# Fitting a minibinder to LptE, edit by edit

The surface covered by this binder spans two helices, the edge of a strand and the loops beside them, mixing hydrophobic side chains with several arginines. It belongs to the LPS-assembly lipoprotein LptE from Legionellales, and the sequence used here may be just one domain of that protein. The binder is a helical miniprotein of 65 residues.

Target sequence: MLTATLTLCNGCSLHLQQLDDFPSTLSTVYITQPSTYDHGLTQELSRFFRRMHVSIVKSSALSPITITPSSIHYTSESKALNSGSNAISTTYLLHATISVLDKQGHTILGPKSFSSSETLSQNSTIINTSARNTLMYSQLTRTIMPSITAWLTSDNSKNTLQIAIEHSHDH

Starting binder: SIKEEIREAIKKYQEKVIEEAREKGISLKEFYMIFDLIFDALDDDDIKMFEERIKTLEQLVEDIQ

Predicted complex (target, then binder):
């Protein structure tokens, strides 16, 4: 009984390896720095690649692929919840576009658009609006990442990346 | 390690901040969010981001005083 259970746990270990199977020949990646303050988007991308055992390099010449955030837009809009209330609802939005380039600078994945949003409500109690915005934009940067990583680890993306890696070795 | 000592000190401060916010009926969501972001920057060894997020926490805490 218990011995058969241990055998099934070994099969689960093999399944986890497949979930973590970014192209095994990718050892390095370059991530371009956006021209605007990104509230940690490049750090979240770097964290993803480090978890996949991919090193972040300082130049596109050192990597077969480059990850390029091509536009990053943070917005917020506040509404009074009603005229007889001091309650305010603020919706925070992040839109980001991600492209992947090969070593020659050709786009091989994307551009693909992603978004995340969060709504907070508060009464008339004063909270520093600048600190709240900074907090919420950083949080949106964390919450957009699952959609970006699902795209980068999709079968189409993995196949495209493998081809680009192979072409970089031929040159 | 120094990083773990810093983490434990921040956790103790978090407990005090959360309790004060709860006593005053202030939303706890923002405080849980900022502390999670601070721990992320600490784990990434991102000193600049860590300092910026600590500054944000200090500004939020002023609102509960």
């Amino acid at each position: 009984m218990l011995t058969a259970t241990l055998t099934l746990c070994n099969g689960c270990s093999l399944h986890l390896q497949q979930l973590d199977d970014f192209p095994s020949t990718l050892s390095t990646v370059y991530i371009t720095q956006p021209s605007t303050y990104d509230h940690g988007l490049t750090q979240e991308l770097s964290r993803f690649f480090r978890r996949m055992h991919v090193s972040i390099v300082k130049s596109s010449a050192l990597s077969p692929i480059t990850i390029t955030p091509s536009s990053i837009h943070y917005t917020s809009e506040s509404k009074a919840l009603n005229s007889g209330s001091n309650a305010i609802s603020t919706t925070y939005l992040l839109h980001a576009t991600i492209s992947v380039l090969d070593k020659q600078g050709h786009t091989i994945l994307g551009p693909k658009s992603f978004s995340s949003s969060e709504t907070l409500s508060q009464n008339s109690t004063i909270i520093n609006t600048s600190a709240r915005n900074t907090l919420m934009y950083s949080q949106l940067t964390r919450t957009i990442m699952p959609s970006i990583t699902a795209w980068l680890t999709s079968d189409n993306s993995k196949n495209t990346l493998q081809i680009a890696i192979e072409h970089s070795h031929d040159h | 390690s120094i990083k773990e000592e810093i983490r434990e000190a921040i956790k103790k401060y978090q407990e005090k901040v959360i309790e004060e916010a709860r006593e005053k009926g202030i939303s706890l969501k923002e405080f849980y969010m900022i502390f999670d972001l601070i721990f992320d920057a600490l784990d990434d060894d991102d000193i600049k981001m860590f300092e910026e997020r600590i500054k944000t926490l200090e500004q939020l805490v002023e609102d509960i005083q």

All structures here are models, and every verdict on binding is a prediction drawn from the modeled interface, not a measurement.

At the start, the binder's second helix lays M33 and I34 against target L135 and reaches target R47 and R142 with its aspartates. Its third helix runs from target Y37 to A131 and the loop around I127. Each variant is made from, and compared with, the best design so far.

## 1. Y13L

The edit Y13L leaves predicted binding unchanged. Position 13 lies in the binder's first helix, where neither tyrosine nor leucine keeps up any contact with the target, so the interface probably has little reason to notice. The starting design stays in place.

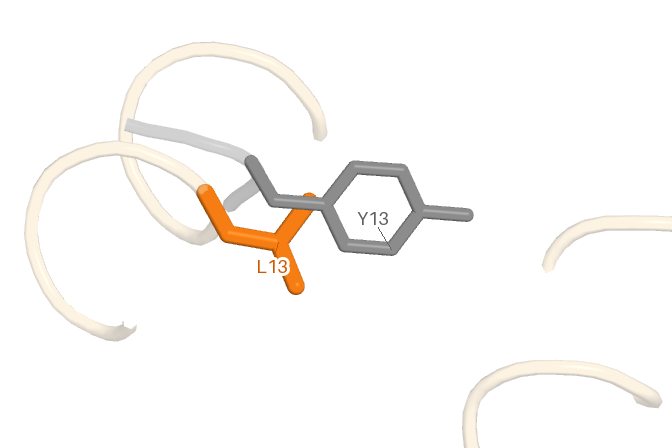
Y13L, with no target residue near enough to draw; in the close-ups, old side chains are gray, new ones orange and target residues blue. Each close-up shows one of several predicted models, with close polar atoms joined by dashes; a bond that most other predictions lack is treated as absent in the text.

## 2. E52D

Shortening the binder's E52 with E52D is predicted to be harmless, though no improvement. From the third helix, glutamate forms a hydrogen bond with target Y37. Aspartate has the same charge but is a carbon shorter, and only grazes the tyrosine. That bond appears dispensable here.

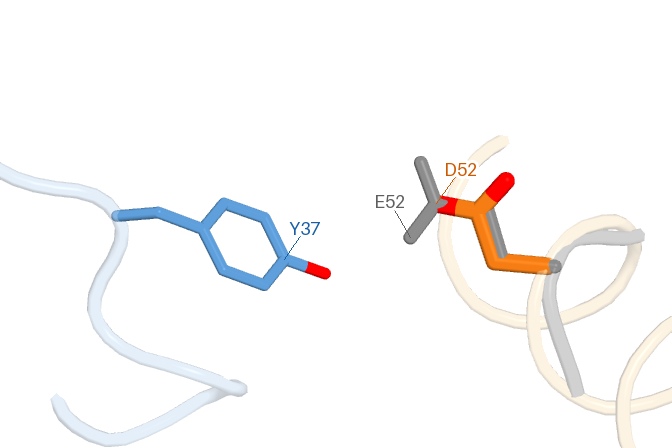
E52D beside target Y37.

## 3. E30S

With E30S, the design is neither a better nor a poorer predicted binder. In the second helix, E30 rests against target L120 and L135 and forms a salt bridge with R132. Serine retains only a faint touch on L135, while the backbone of binder Q59 gains a hydrogen bond to target N128. Either the glutamate contributes little or the new bond offsets its loss.

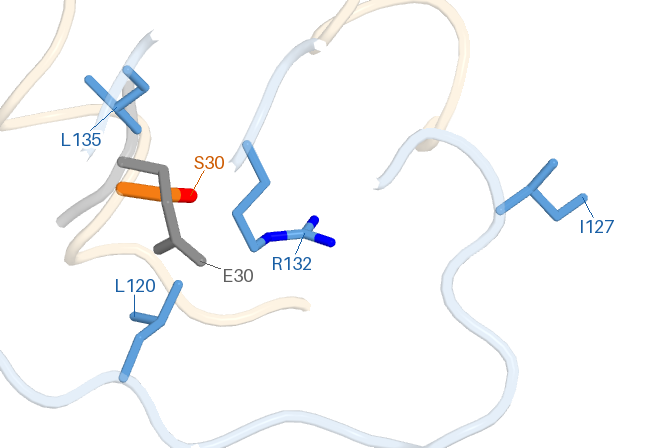
E30S among target L120, I127, R132 and L135.

## 4. T56I

The calculation is indifferent to T56I. This third-helix threonine leans on target A131, whereas the larger, nonpolar isoleucine meets T134 and L135. Binder M49 also settles against target Q43. Isoleucine suits such neighbors chemically, but seems to trade one contact for others with no net benefit.

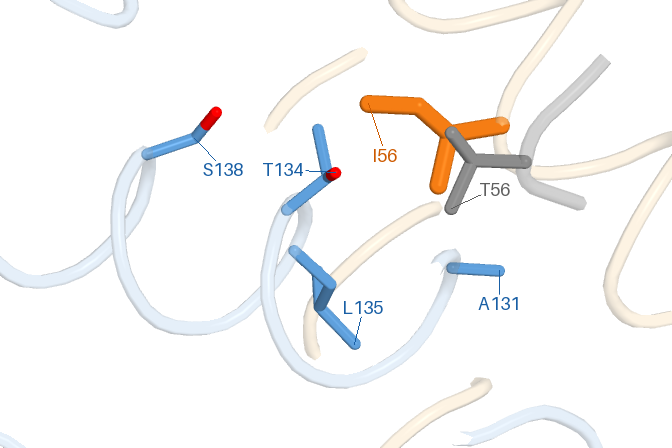
T56I facing target A131, T134, L135 and S138.

## 5. M33V and D63E

Together, M33V and D63E leave predicted binding about where it was. In the second helix, valine keeps methionine's contacts with target L135 and Q139 but falls short of M136. Near the end of the third helix, glutamate stays against target I127 and gains a salt bridge to R132, giving up aspartate's contact with I126 and its hydrogen bond to the N128 backbone. Binder K29 also lies closer against target E118.

Both edits could be neutral, or their effects could cancel. The starting sequence is still the best design so far.

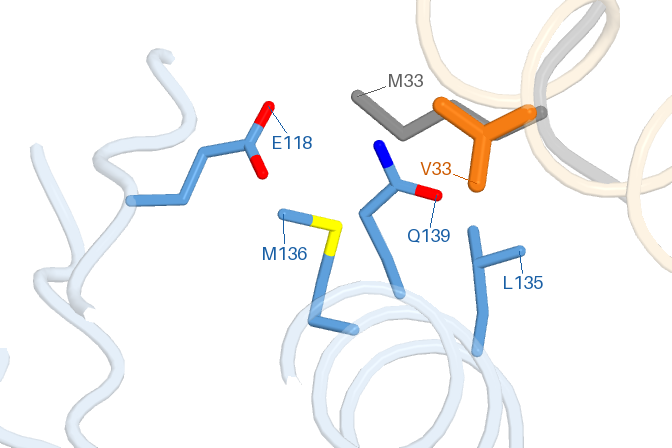
M33V with target E118, L135, M136 and Q139.

## 6. M49L

M49L yields a better predicted binder. Early in the third helix, methionine only brushes target Y37, G40 and Q43. Leucine sits firmly against G40 and Q43, and binder T56 picks up a contact with target T134.

Glycine has no side chain, leaving room for a neighbor to approach the backbone. Compact, branched leucine plausibly fills that space better than flexible methionine. The edit is carried forward.

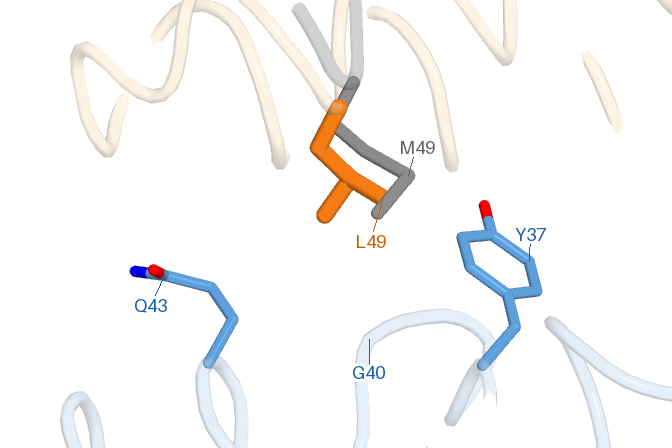
M49L next to target Y37, G40 and Q43.

## 7. R53N

Predicted binding is sharply reduced by R53N. The arginine extends from the third helix to form a hydrogen bond with the backbone of target H39. With asparagine, the model cannot place the binder reliably, so there are no new contacts to read. A likely reason is reach, since asparagine can donate hydrogen bonds but is much shorter. It also lacks arginine's charge. R53 stays.

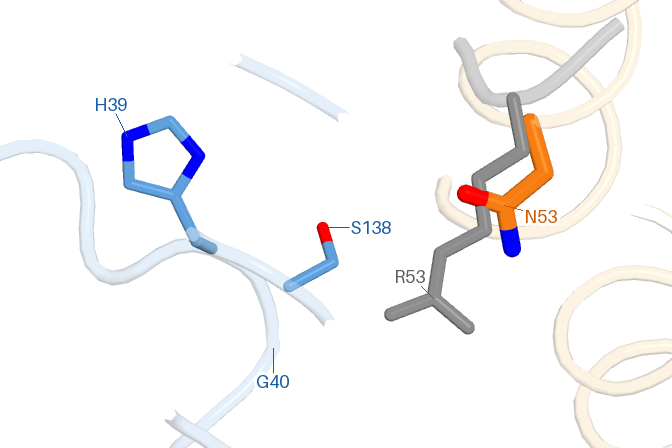
R53N near target H39, G40 and S138.

## 8. L60F

The calculation disfavors L60F. Leucine, in the third helix, touches target A131, and phenylalanine spreads across I127, A131, R132 and L135. Meanwhile, binder T56 loses its contact with target T134, and binder D63 no longer rests against N128. The bulky ring may wedge the helix away from its other partners, so that a wider footprint for one residue makes a poorer fit overall. Leucine is retained.

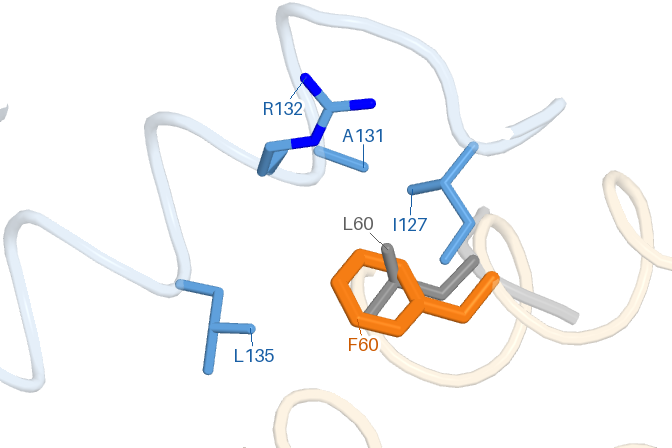
L60F among target I127, A131, R132 and L135.

## 9. D63S

D63S is predicted to be helpful. Aspartate lies along target I126, I127 and N128, with a hydrogen bond to the N128 backbone. Serine keeps that bond and the I127 contact, and adds a hydrogen bond to the backbone of I126.

A small hydroxyl group can donate as well as accept hydrogen bonds, and may sit more comfortably than a charge beside isoleucines. D63S joins M49L in the best design so far.

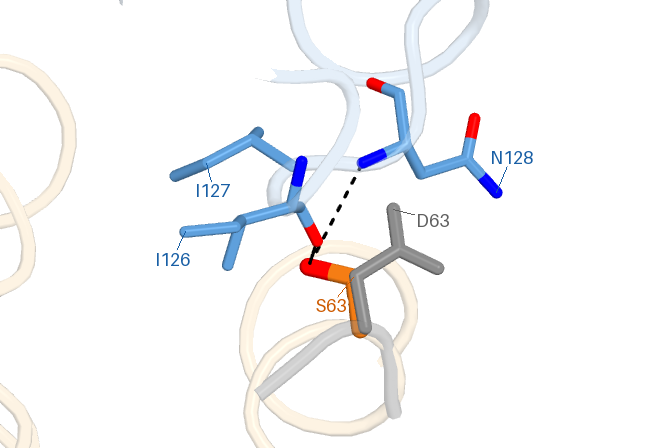
D63S against target I126, I127 and N128.

## 10. E52K

Reversing a charge with E52K makes a poorer predicted binder. Lysine still lies against target Y37 but lacks glutamate's hydrogen bond to it, while binder M33 gains contact with target Q139. Since E52D lost that bond without penalty in an earlier design, the bond alone is an unconvincing explanation. A positive charge next to binder R53, facing an arginine-rich target, may be the problem. The edit is dropped.

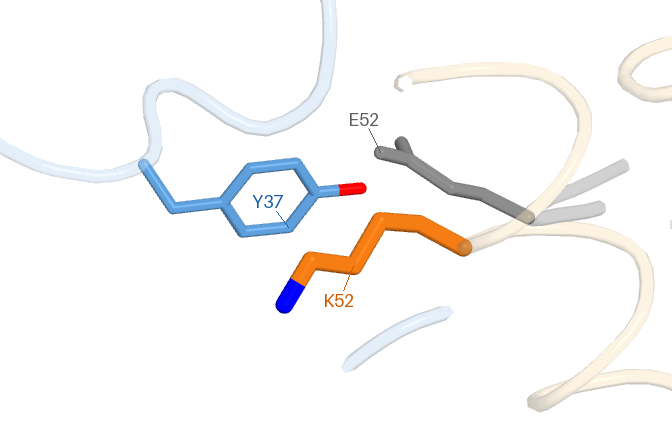
E52K beside target Y37.

## 11. E30K and I34K

The pair E30K and I34K is strongly disfavored by the calculation. In the second helix, E30 had touched target L120 and L135, and I34 had touched L135. The variant has no dependable modeled position on the target.

Lysines here would bring positive charge onto a hydrophobic patch near target R132, a plausible mismatch. E30S shows that glutamate can be spared, but not that lysine is tolerated, so neither edit can be singled out. Both are discarded.

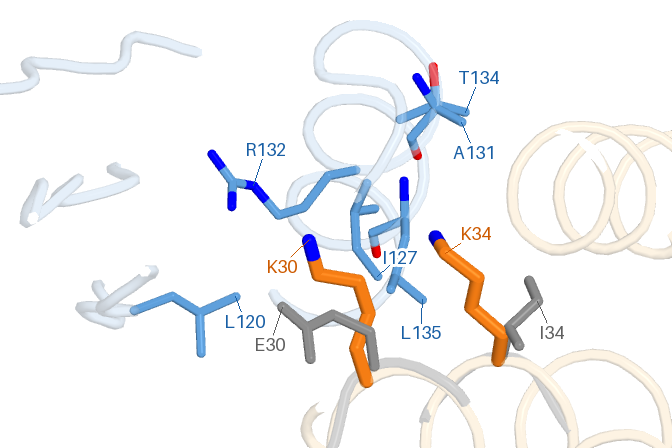
E30K and I34K laid onto the earlier design's pose, with target L120, I127, A131, R132, T134 and L135.

## 12. L28T and D46A

Predicted binding is improved by L28T with D46A. Position 28, in the second helix, has no lasting target contact as either residue. In the loop between the second and third helices, D46 by now only skims target Q43, whereas alanine nestles against it. Binder L49 regains contact with target G40 and R53 regains its hydrogen bond to the H39 backbone, although binder I26 loses touch with target I127.

A small, uncharged residue may let the loop seat more closely, but L28T could also act indirectly, and the credit cannot be divided. Both edits are carried forward.

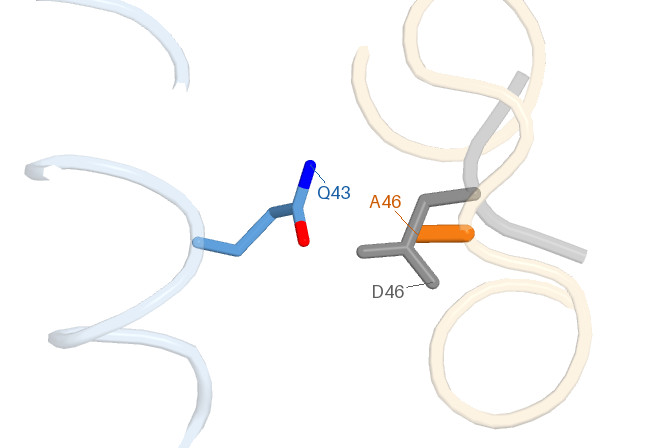
D46A against target Q43.

## 13. D44G and Q59K

Combining D44G with Q59K is predicted to be harmful. At the end of the second helix, D44 rests against target Q43, forms a hydrogen bond with it and makes salt bridges with R47 and R50. Glycine leaves only a trace of contact with Q43. In the third helix, lysine touches target A131 as glutamine did. The bond from binder R53 to target H39 disappears.

The contacts point toward D44G, though this variant alone cannot separate the edits. Neither is kept.

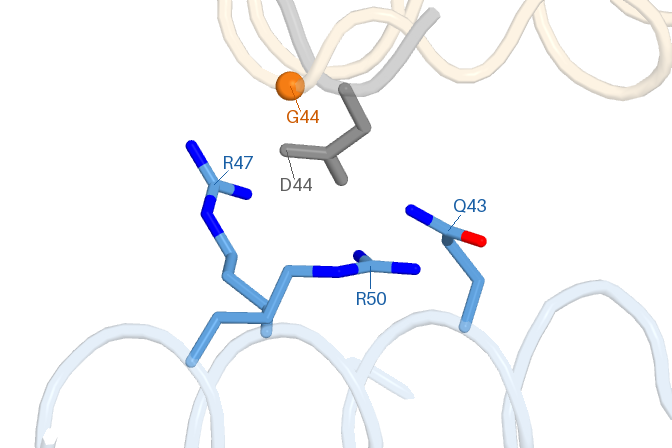
D44G with target Q43, R47 and R50.

## 14. E30Q and L49K

E30Q with L49K gives a far poorer predicted binder. Beforehand, E30 lies against target L120 and L135, and L49 against G40 and Q43. Afterward, the model finds no convincing arrangement of the complex.

Glutamine is close to glutamate in shape, while lysine puts a charge where leucine fits snugly. That makes L49K the likelier cause, but neither is tested alone. The best design so far stands.

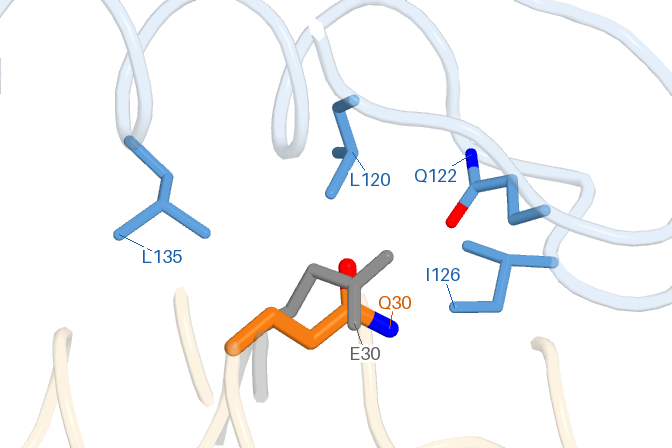
E30Q laid onto the earlier design's pose, with target L120, Q122, I126 and L135.

## 15. D44G

On its own, D44G reduces predicted binding. The aspartate's hydrogen bond to target Q43 and salt bridges to R47 and R50 give way to a glancing contact with R47. Binder R53 again loses its bond to H39, and Q59 leaves target A131.

New contacts elsewhere do not compensate: binder E30 meets target R132, M33 meets Q139, and D36 forms a salt bridge with R142. So D44G is enough to incur a predicted penalty without Q59K, probably through the lost charge pairing and perhaps a looser helix end. D44 stays.

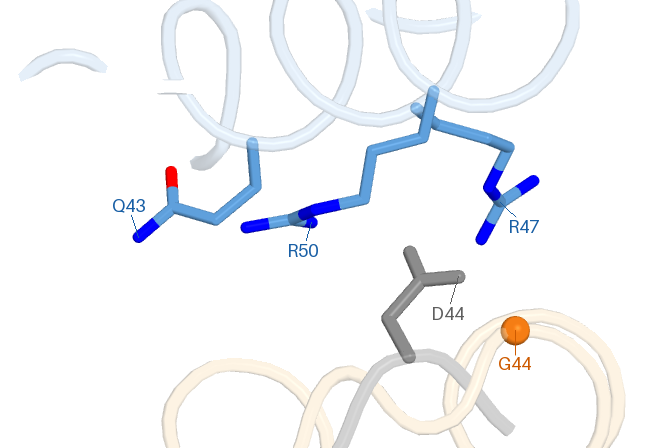
D44G alone, with target Q43, R47 and R50.

## 16. D43E

The edit D43E is predicted to be very harmful. Binder D43, in the second helix, has no persistent contact with the target, yet with glutamate there the model no longer settles on a trustworthy complex. The contacts do not explain this result. Aspartate is retained.

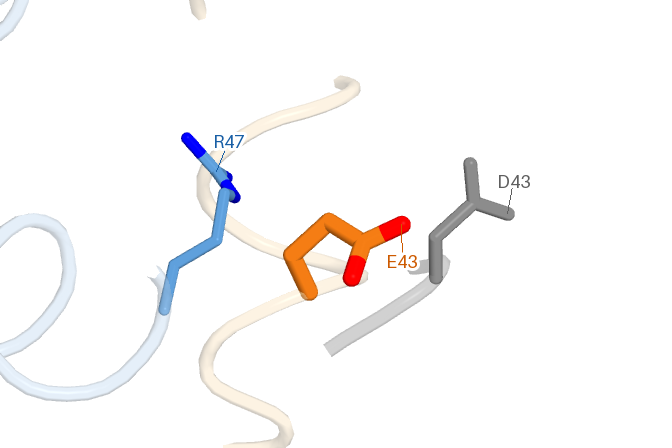
D43E laid onto the earlier design's pose, near target R47.

## What the predictions favor on LptE

The overall best design comes from variant 12 and carries L28T, D46A, M49L and D63S. It is a far better predicted binder than the starting design, and its interface is modeled with confidence.

Final binder: SIKEEIREAIKKYQEKVIEEAREKGISTKEFYMIFDLIFDALDDDAIKLFEERIKTLEQLVESIQ

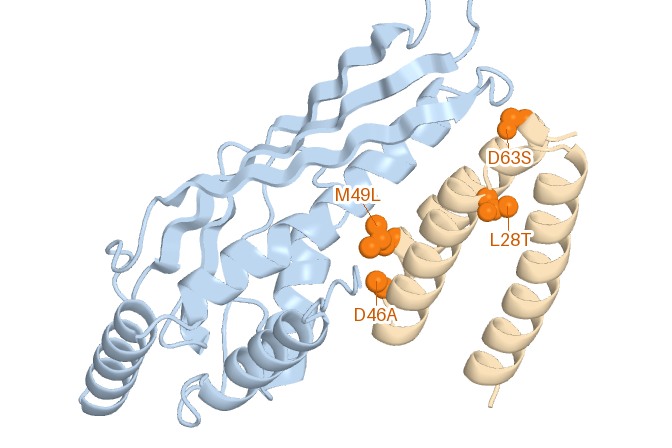
The final complex, with the target pale blue, the binder pale orange and side chains that differ from the start as orange spheres.

Around target Y37 to Q43, the predictions favor close fit and reach: leucine at binder position 49, a long arginine at 53 for the H39 backbone, and an acid rather than lysine at 52. Alanine suits position 46, with the caveat that it arrived alongside L28T.

The target's arginines call for acidic partners. Binder D44 pairs with R47 and R50, and replacing it with glycine costs predicted binding. Binder D40 pairs with R47 and R142 despite lying near target E44, though it is never edited.

Along the target helix from A131 to R142, the favored design presents nonpolar side chains of moderate size: M33 and I34 against L135, L37 against S138 and R142, and L60 against A131. At the edges, binder K29 forms a salt bridge with target E118, and a small, neutral serine at 63 suits the loop at I126 and I127.

The predictions argue against a bulky ring at binder position 60, asparagine at 53 and, for unclear reasons, glutamate at 43. Lysines facing the close-fitting patches, at 30, 34 or 49, are also best avoided, although that evidence comes only from paired edits.